# Single mutations in a minibinder against a Strongyloidea phospholipase C

A phenylalanine on a strand of the target is the landmark of this site: the starting binder, 93 residues long, surrounds its ring with side chains and pairs with the backbone on either side. The target is a phosphoinositide phospholipase C from Strongyloidea, possibly a single domain of it.

Target sequence: MDMKKPFSKYFIASSHRTYLVEDQHGPASADGLANALKQNCRLIELDLWDPNELQGEKEPMVQGGPLSNNKLPLSNALQTISELAFEQTRFPLILHLSAQCSFEWQRVASKLIITHLGTKLYLPSADDINWNDGKTTPTPSDFQLKILIMV

Starting binder sequence: GYLLVNNIEPIPGDSDRYRLTVRIFKPDGSKKYPLFYGFKNISSLSTEVKAETPEEIQDALRELIKKALKKSGEDFDEEDFDVDDIEFLPPLN

Predicted starting complex, target first:
Amino acid sequence: MDMKKPFSKYFIASSHRTYLVEDQHGPASADGLANALKQNCRLIELDLWDPNELQGEKEPMVQGGPLSNNKLPLSNALQTISELAFEQTRFPLILHLSAQCSFEWQRVASKLIITHLGTKLYLPSADDINWNDGKTTPTPSDFQLKILIMV
Amino acid sequence: GYLLVNNIEPIPGDSDRYRLTVRIFKPDGSKKYPLFYGFKNISSLSTEVKAETPEEIQDALRELIKKALKKSGEDFDEEDFDVDDIEFLPPLN
Repeated sequence: MDMKKPFSKYFIASSHRTYLVEDQHGPASADGLANALKQNCRLIELDLWDPNELQGEKEPMVQGGPLSNNKLPLSNALQTISELAFEQTRFPLILHLSAQCSFEWQRVASKLIITHLGTKLYLPSADDINWNDGKTTPTPSDFQLKILIMV
Repeated sequence: GYLLVNNIEPIPGDSDRYRLTVRIFKPDGSKKYPLFYGFKNISSLSTEVKAETPEEIQDALRELIKKALKKSGEDFDEEDFDVDDIEFLPPLN
């Protein structure tokens, strides 16, 4: 697959709501997210919410709204992403984050993201594309096997 | 340097309707935010379209990109965002 054109030349499949499909007889699971990644979805939207500590939740939750019962612990989503993001393609994966959680829980989310994604994270200062030289038009090829965090 | 990312999502239950989104991001190496990220969104627009051909989807995308560039307030070289040969990932039929 040619990844050497500017990013604007690619339409990528995205998933916002389908990754929270759950078994009606059990708790929410990452199966929908896993299926989207296995189908080479390259943009995943994660809406991050505070845990409900009274119900035993201990980390930021991925969910579609403040009262959604279809929710997934962030660590489970990140583990699924880490395992499946590049099983079938080298095309970069884009995570667009919507932080609906408190600053304290956003700090926990950041630690979880770094812990689970590790070297698959693109770090602009570490993965050295010179964004300021005026000549570089970034392409997906520049980010092969990398996960881009966008807010 | 900016990233312009175009994404498409089928609308469930309707085989000829799609949600198109254009997002423009810039690099941000700061780790001082409570939530870690490598890119900051500077413009984002979505629309729902009815389209039966890839060309109709391209036309809708072209208009959405123009709106997103104007909304951003940044001075972009429109030549960098020409969409006449857009590739779909995965390919549309």

All structures and binding outcomes here are computed predictions, and none is measured. Each step makes one mutation in the reference, meaning the best design so far, which is initially the starting binder.

Step 1. Predicted binding after E9Y is on par with that of the reference. E9, in the binder's first strand, only grazes target S14, S15 and H16, and the tyrosine finds no lasting partner, so little seems at stake here. The mutation is not kept.

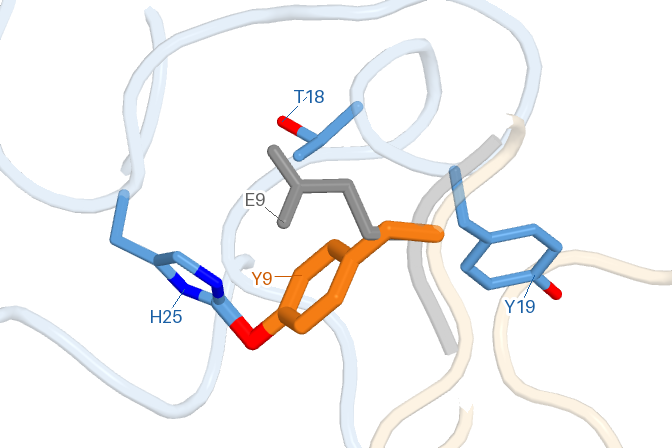
E9Y near target T18, Y19 and H25, with the old binder overlaid on the new pose, the old side chain gray, the new one orange and target residues blue. Each close-up shows one of several predicted models, with close polar atoms joined by dashes; only those that persist from model to model count as bonds in the text.

Step 2. In the F36Y variant, the modelled bond with the target is about as strong as in the reference. The loop phenylalanine lies against target S110, L121, L123 and I149, with a backbone hydrogen bond to S110. Tyrosine trades these for V151, while binder D82 gains a salt bridge to target K9. The changes may offset each other, and F36 stays.

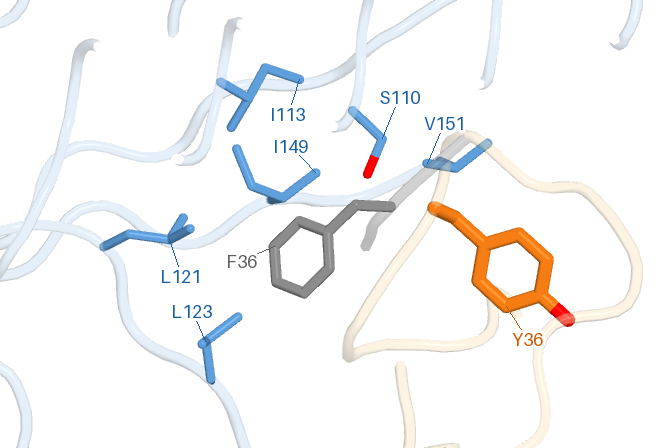
F36Y with target S110, L121, L123, I149 and V151.

Step 3. Predicted affinity after L3G is reduced. L3, in the first strand, rests against target F7, W131 and P138. Glycine removes this hydrophobic side chain and may also loosen the strand. The variant cannot be placed reliably on the target, so its contacts are unknown, and L3 stays.

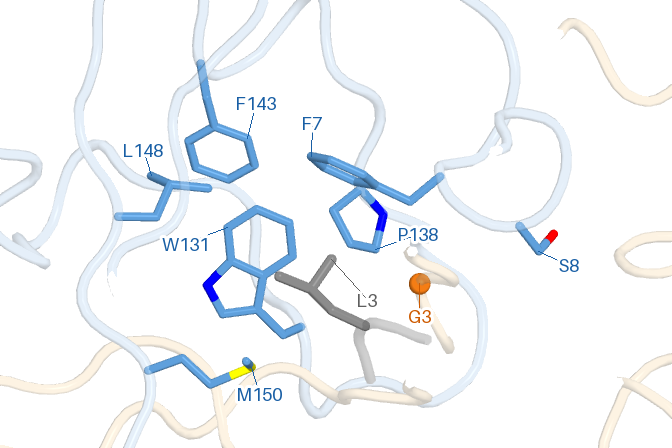
L3G with target F7, W131, P138 and F143.

Step 4. With L89V, binding is computed to be stronger than for the reference. Both residues, in the fourth strand, touch target M1, Y10 and F91 and form backbone hydrogen bonds with F11 and A13. Valine's preference for strands may steady this pairing. Elsewhere, binder L3 reaches target F143, and binder E9 and D84 gain hydrogen bonds to S14 and K9, respectively. This variant becomes the reference.

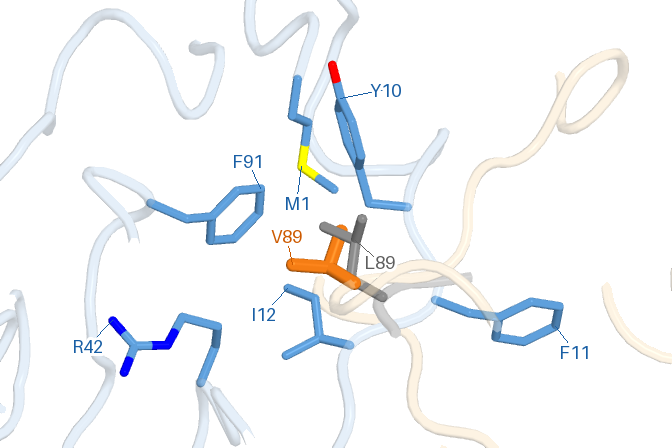
L89V with target M1, Y10, F11 and F91.

Step 5. I86E is predicted to destabilize the complex greatly. I86, in the loop before the fourth strand, lies against target K9, Y10 and F11. The variant yields no trustworthy pose, but a carboxylate is plausibly a poor substitute beside two aromatic rings. I86 is retained.

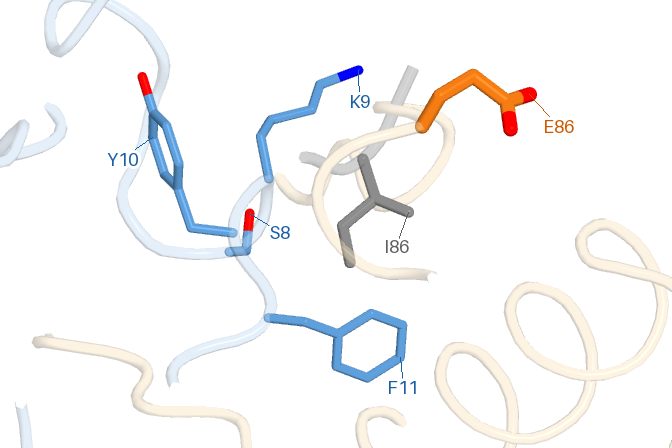
I86E overlaid on the earlier pose, with target S8, K9, Y10 and F11.

Step 6. Adding D82W is expected to make binding much weaker. The loop aspartate holds target K9 through a salt bridge and a backbone hydrogen bond, whereas tryptophan makes no persistent contact. Binder L3, E9 and R23 also lose contacts. Losing the charge pair probably contributes, as may the added bulk, and D82 stays.

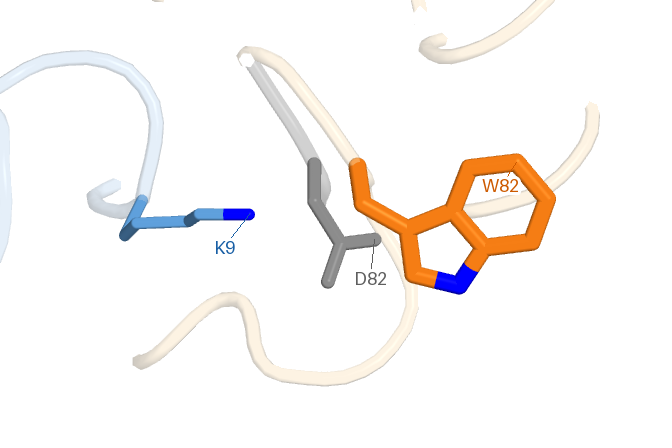
D82W with target K9.

Step 7. Modelled binding after N7L is worse than that of the reference. N7, in the first strand, hydrogen-bonds to the backbone of target I12. Leucine nestles against I12, S14 and L43 but cannot supply that bond, and the one between binder E9 and target S14 also disappears. Nonpolar contact apparently fails to compensate, so N7 remains.

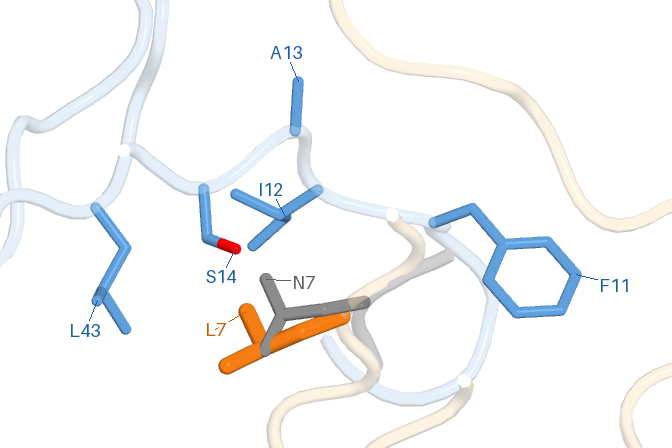
N7L with target I12, S14 and L43.

Step 8. In the L4M variant, the predicted bond with the target is about as strong as in the reference. Either side chain at this first-strand position touches only target S8, consistent with a mild exchange of similar residues. Contacts elsewhere are both gained and lost, and the mutation is dropped.

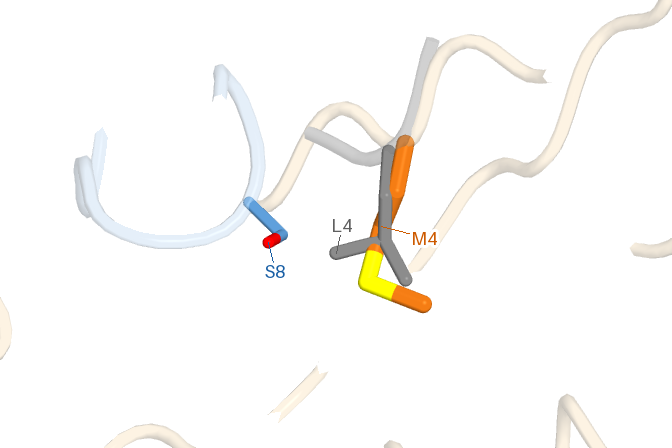
L4M with target S8.

Step 9. Computed affinity after P91K is essentially unchanged. The proline, in the binder's terminal loop, has no regular partner. Lysine reaches target M1, but this peripheral touch seems to add little, and binder R23 and P34 each lose a contact. P91 stays.

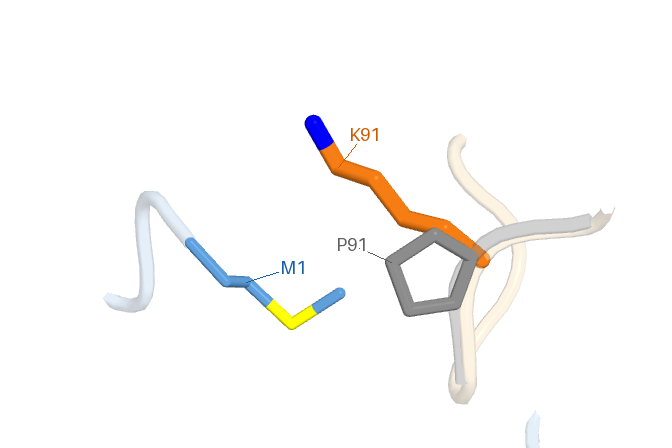
P91K with target M1.

Step 10. With L3K, predicted binding comes out far weaker than for the reference. Leucine contacts target F7, W131, P138 and F143, while lysine merely brushes F7. The backbone bond from binder G1 to target W131 is also lost. Together with L3G, this suggests that the aromatic cluster needs a nonpolar side chain to fill it. L3 is retained.

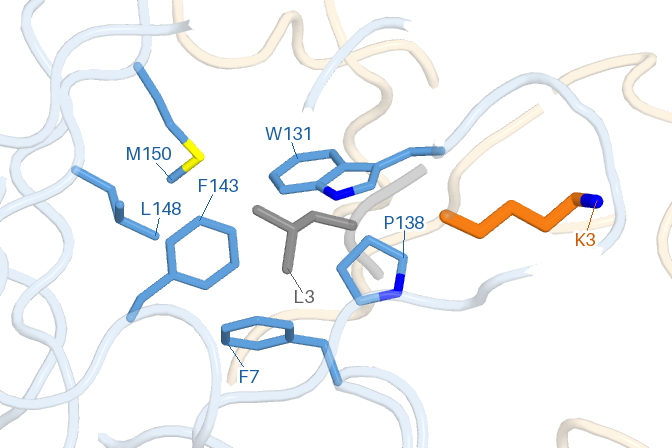
L3K with target F7, W131, P138 and F143.

Step 11. N7W is predicted to destabilize the complex. Tryptophan leans on target L43 but gives up asparagine's hydrogen bond to the I12 backbone, and binder L3 leaves target P138 and F143 while gaining M150. As with leucine, a larger, more hydrophobic residue seems unable to replace the small amide, so N7 stays.

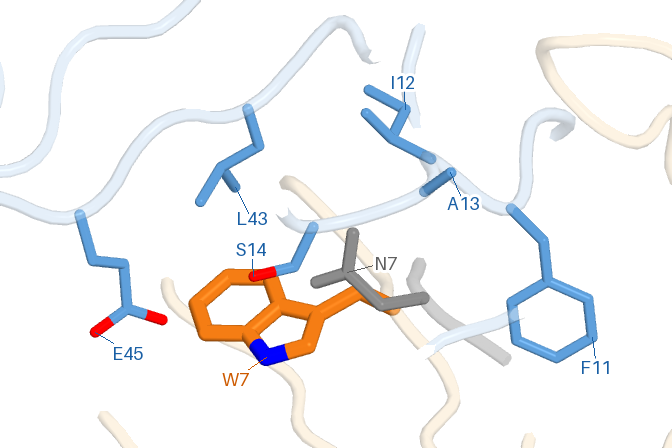
N7W with target I12, S14 and L43.

Step 12. Adding V5S should, by prediction, make binding much tighter. V5, in the first strand, sits against target I12 and I94, whereas serine only skims F11, I12, S14 and L43. The pose shifts: binder Y2 pairs with the backbone of target S8, L4 meets F11, and L3 takes over I94 while releasing P138 and F143. The gain probably comes from this reseating of the strand, since serine itself contributes little contact. This variant becomes the reference.

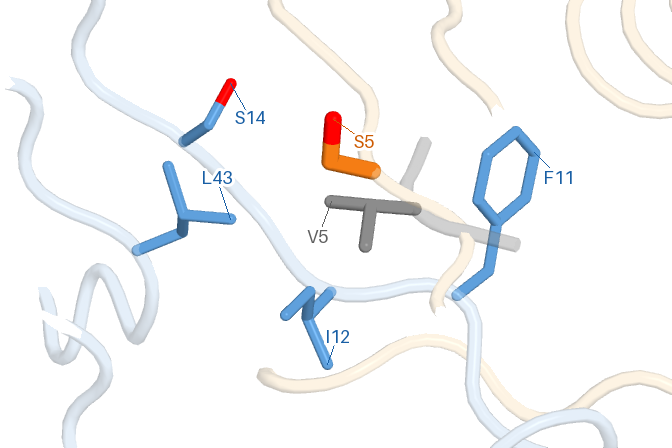
V5S with target F11, I12, S14 and L43, the old binder overlaid on the new pose.

Step 13. Predicted binding after P27A is on par with that of the reference. Alanine, in the second strand, preserves proline's contact with target W131 and adds a backbone hydrogen bond to N132. Binder G1 and K31 also gain bonds, but Y2 loses its pairing with target S8, perhaps cancelling the benefit. P27 stays.

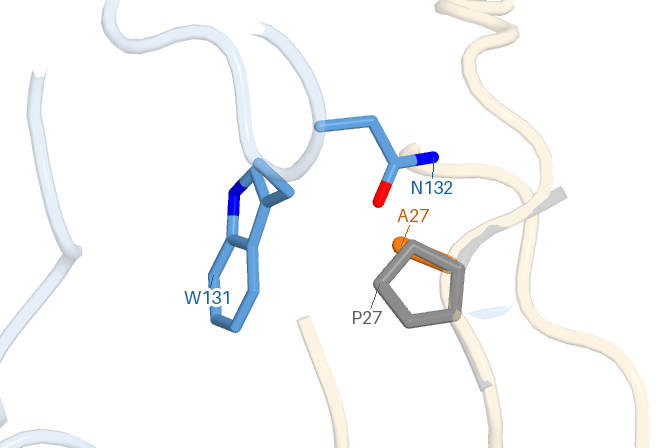
P27A with target W131 and N132.

Step 14. In the E87V variant, the modelled bond with the target is far weaker than in the reference. E87, in the fourth strand, forms a salt bridge with target K5, lies against Y10 and pairs with the backbone of K9 and F11. In a shifted pose, valine touches only N40, and binder V22 and F88 leave target F11. The charge pair may help hold the strand in register, and E87 is retained.

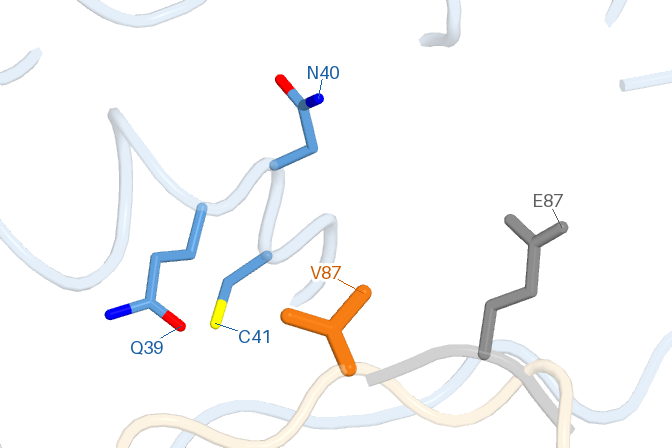
E87V with target Q39, N40 and C41, the old binder overlaid on the new pose.

Step 15. Predicted affinity after I65T is reduced. I65 extends from the binder's helix onto target F11, which the smaller, more polar threonine scarcely reaches. Binder V89 also loses target I12. A less complete hydrophobic enclosure of the ring is the likely cause, and I65 stays.

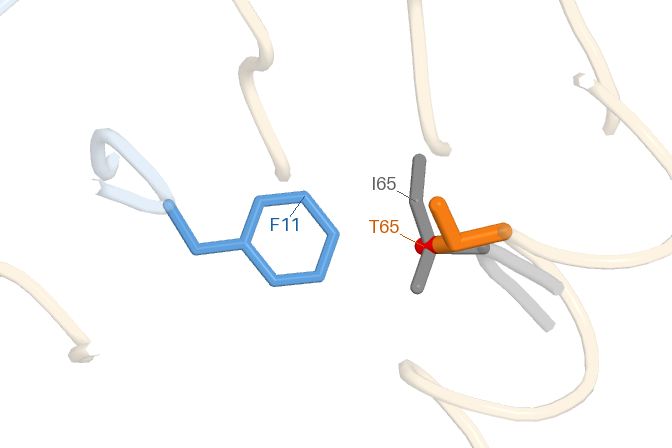
I65T with target F11.

Step 16. With P34S, computed binding comes out far weaker than for the reference. Both loop residues only graze the target around P124 and S125, so local contacts do not explain the drop. Proline may stiffen the loop, since binder N7, V22 and V89 lose contacts without it. P34 remains.

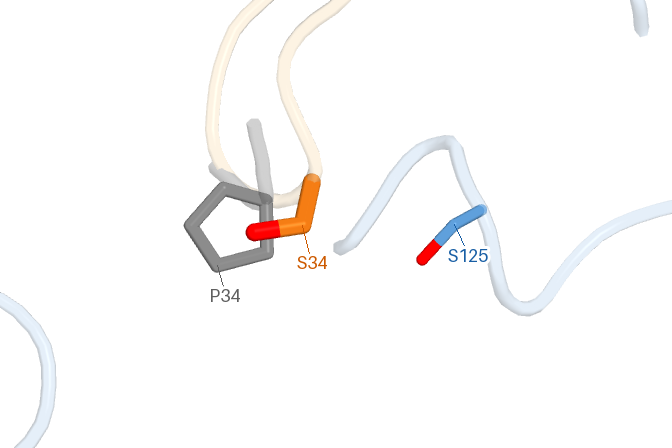
P34S with target S125.

Step 17. I86D is predicted to destabilize the complex greatly. Aspartate gives up isoleucine's contacts with target Y10 and F11 and forms a salt bridge to K5. The pose shifts, undoing the contacts that binder Y2, L3 and L4 gained with V5S. As with I86E, an acid appears unsuited to this hydrophobic spot, even when it finds a charged partner. I86 stays.

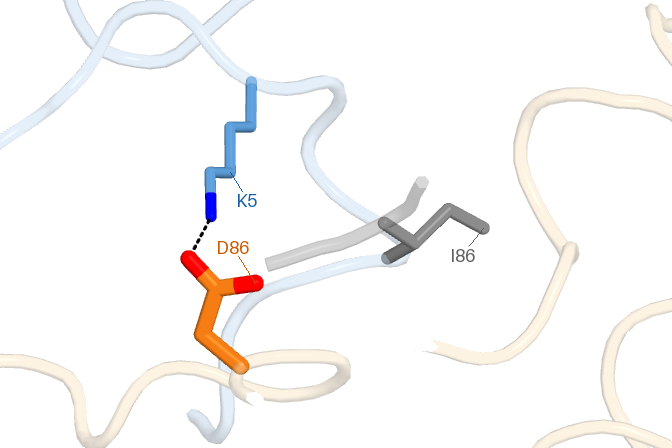
I86D with target K5, the old binder overlaid on the new pose.

The best design overall carries L89V and V5S. Its interface is modelled with confidence, and it is predicted to bind far better than the starting binder.

Final binder sequence: GYLLSNNIEPIPGDSDRYRLTVRIFKPDGSKKYPLFYGFKNISSLSTEVKAETPEEIQDALRELIKKALKKSGEDFDEEDFDVDDIEFVPPLN

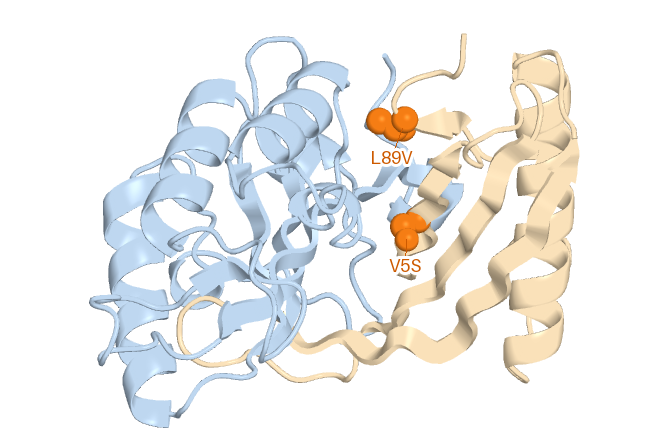
The final complex, with the target pale blue, the binder pale orange and the side chains that differ from the start as orange spheres.

The predictions favor a binder that pairs its strands with the target's backbone, along S8 to S14 and at I149 and V151, and encloses target F11 in hydrophobic side chains. In the final design these are binder L4, V22, L61, I65, I86 and F88. Binder position 3 favors a nonpolar residue such as leucine against target F7 and W131. Valine is preferred to leucine at 89, and serine to valine at 5, where the smaller residue seems to let the strand reseat.

The favored polar residues are glutamate at binder position 87, opposite target K5, and asparagine at 7, bonded to the target backbone. Aspartate at 82 is also preferred to tryptophan, though it faces target K9 only in earlier poses. Proline is favored at 34 despite its slight contact, while positions 4, 9, 27, 36 and 91 tolerate the one substitution tried at each. The predictions argue against acids at 86, lysine or glycine at 3, threonine at 65, serine at 34, valine at 87 and bulky hydrophobic residues at 7 or 82.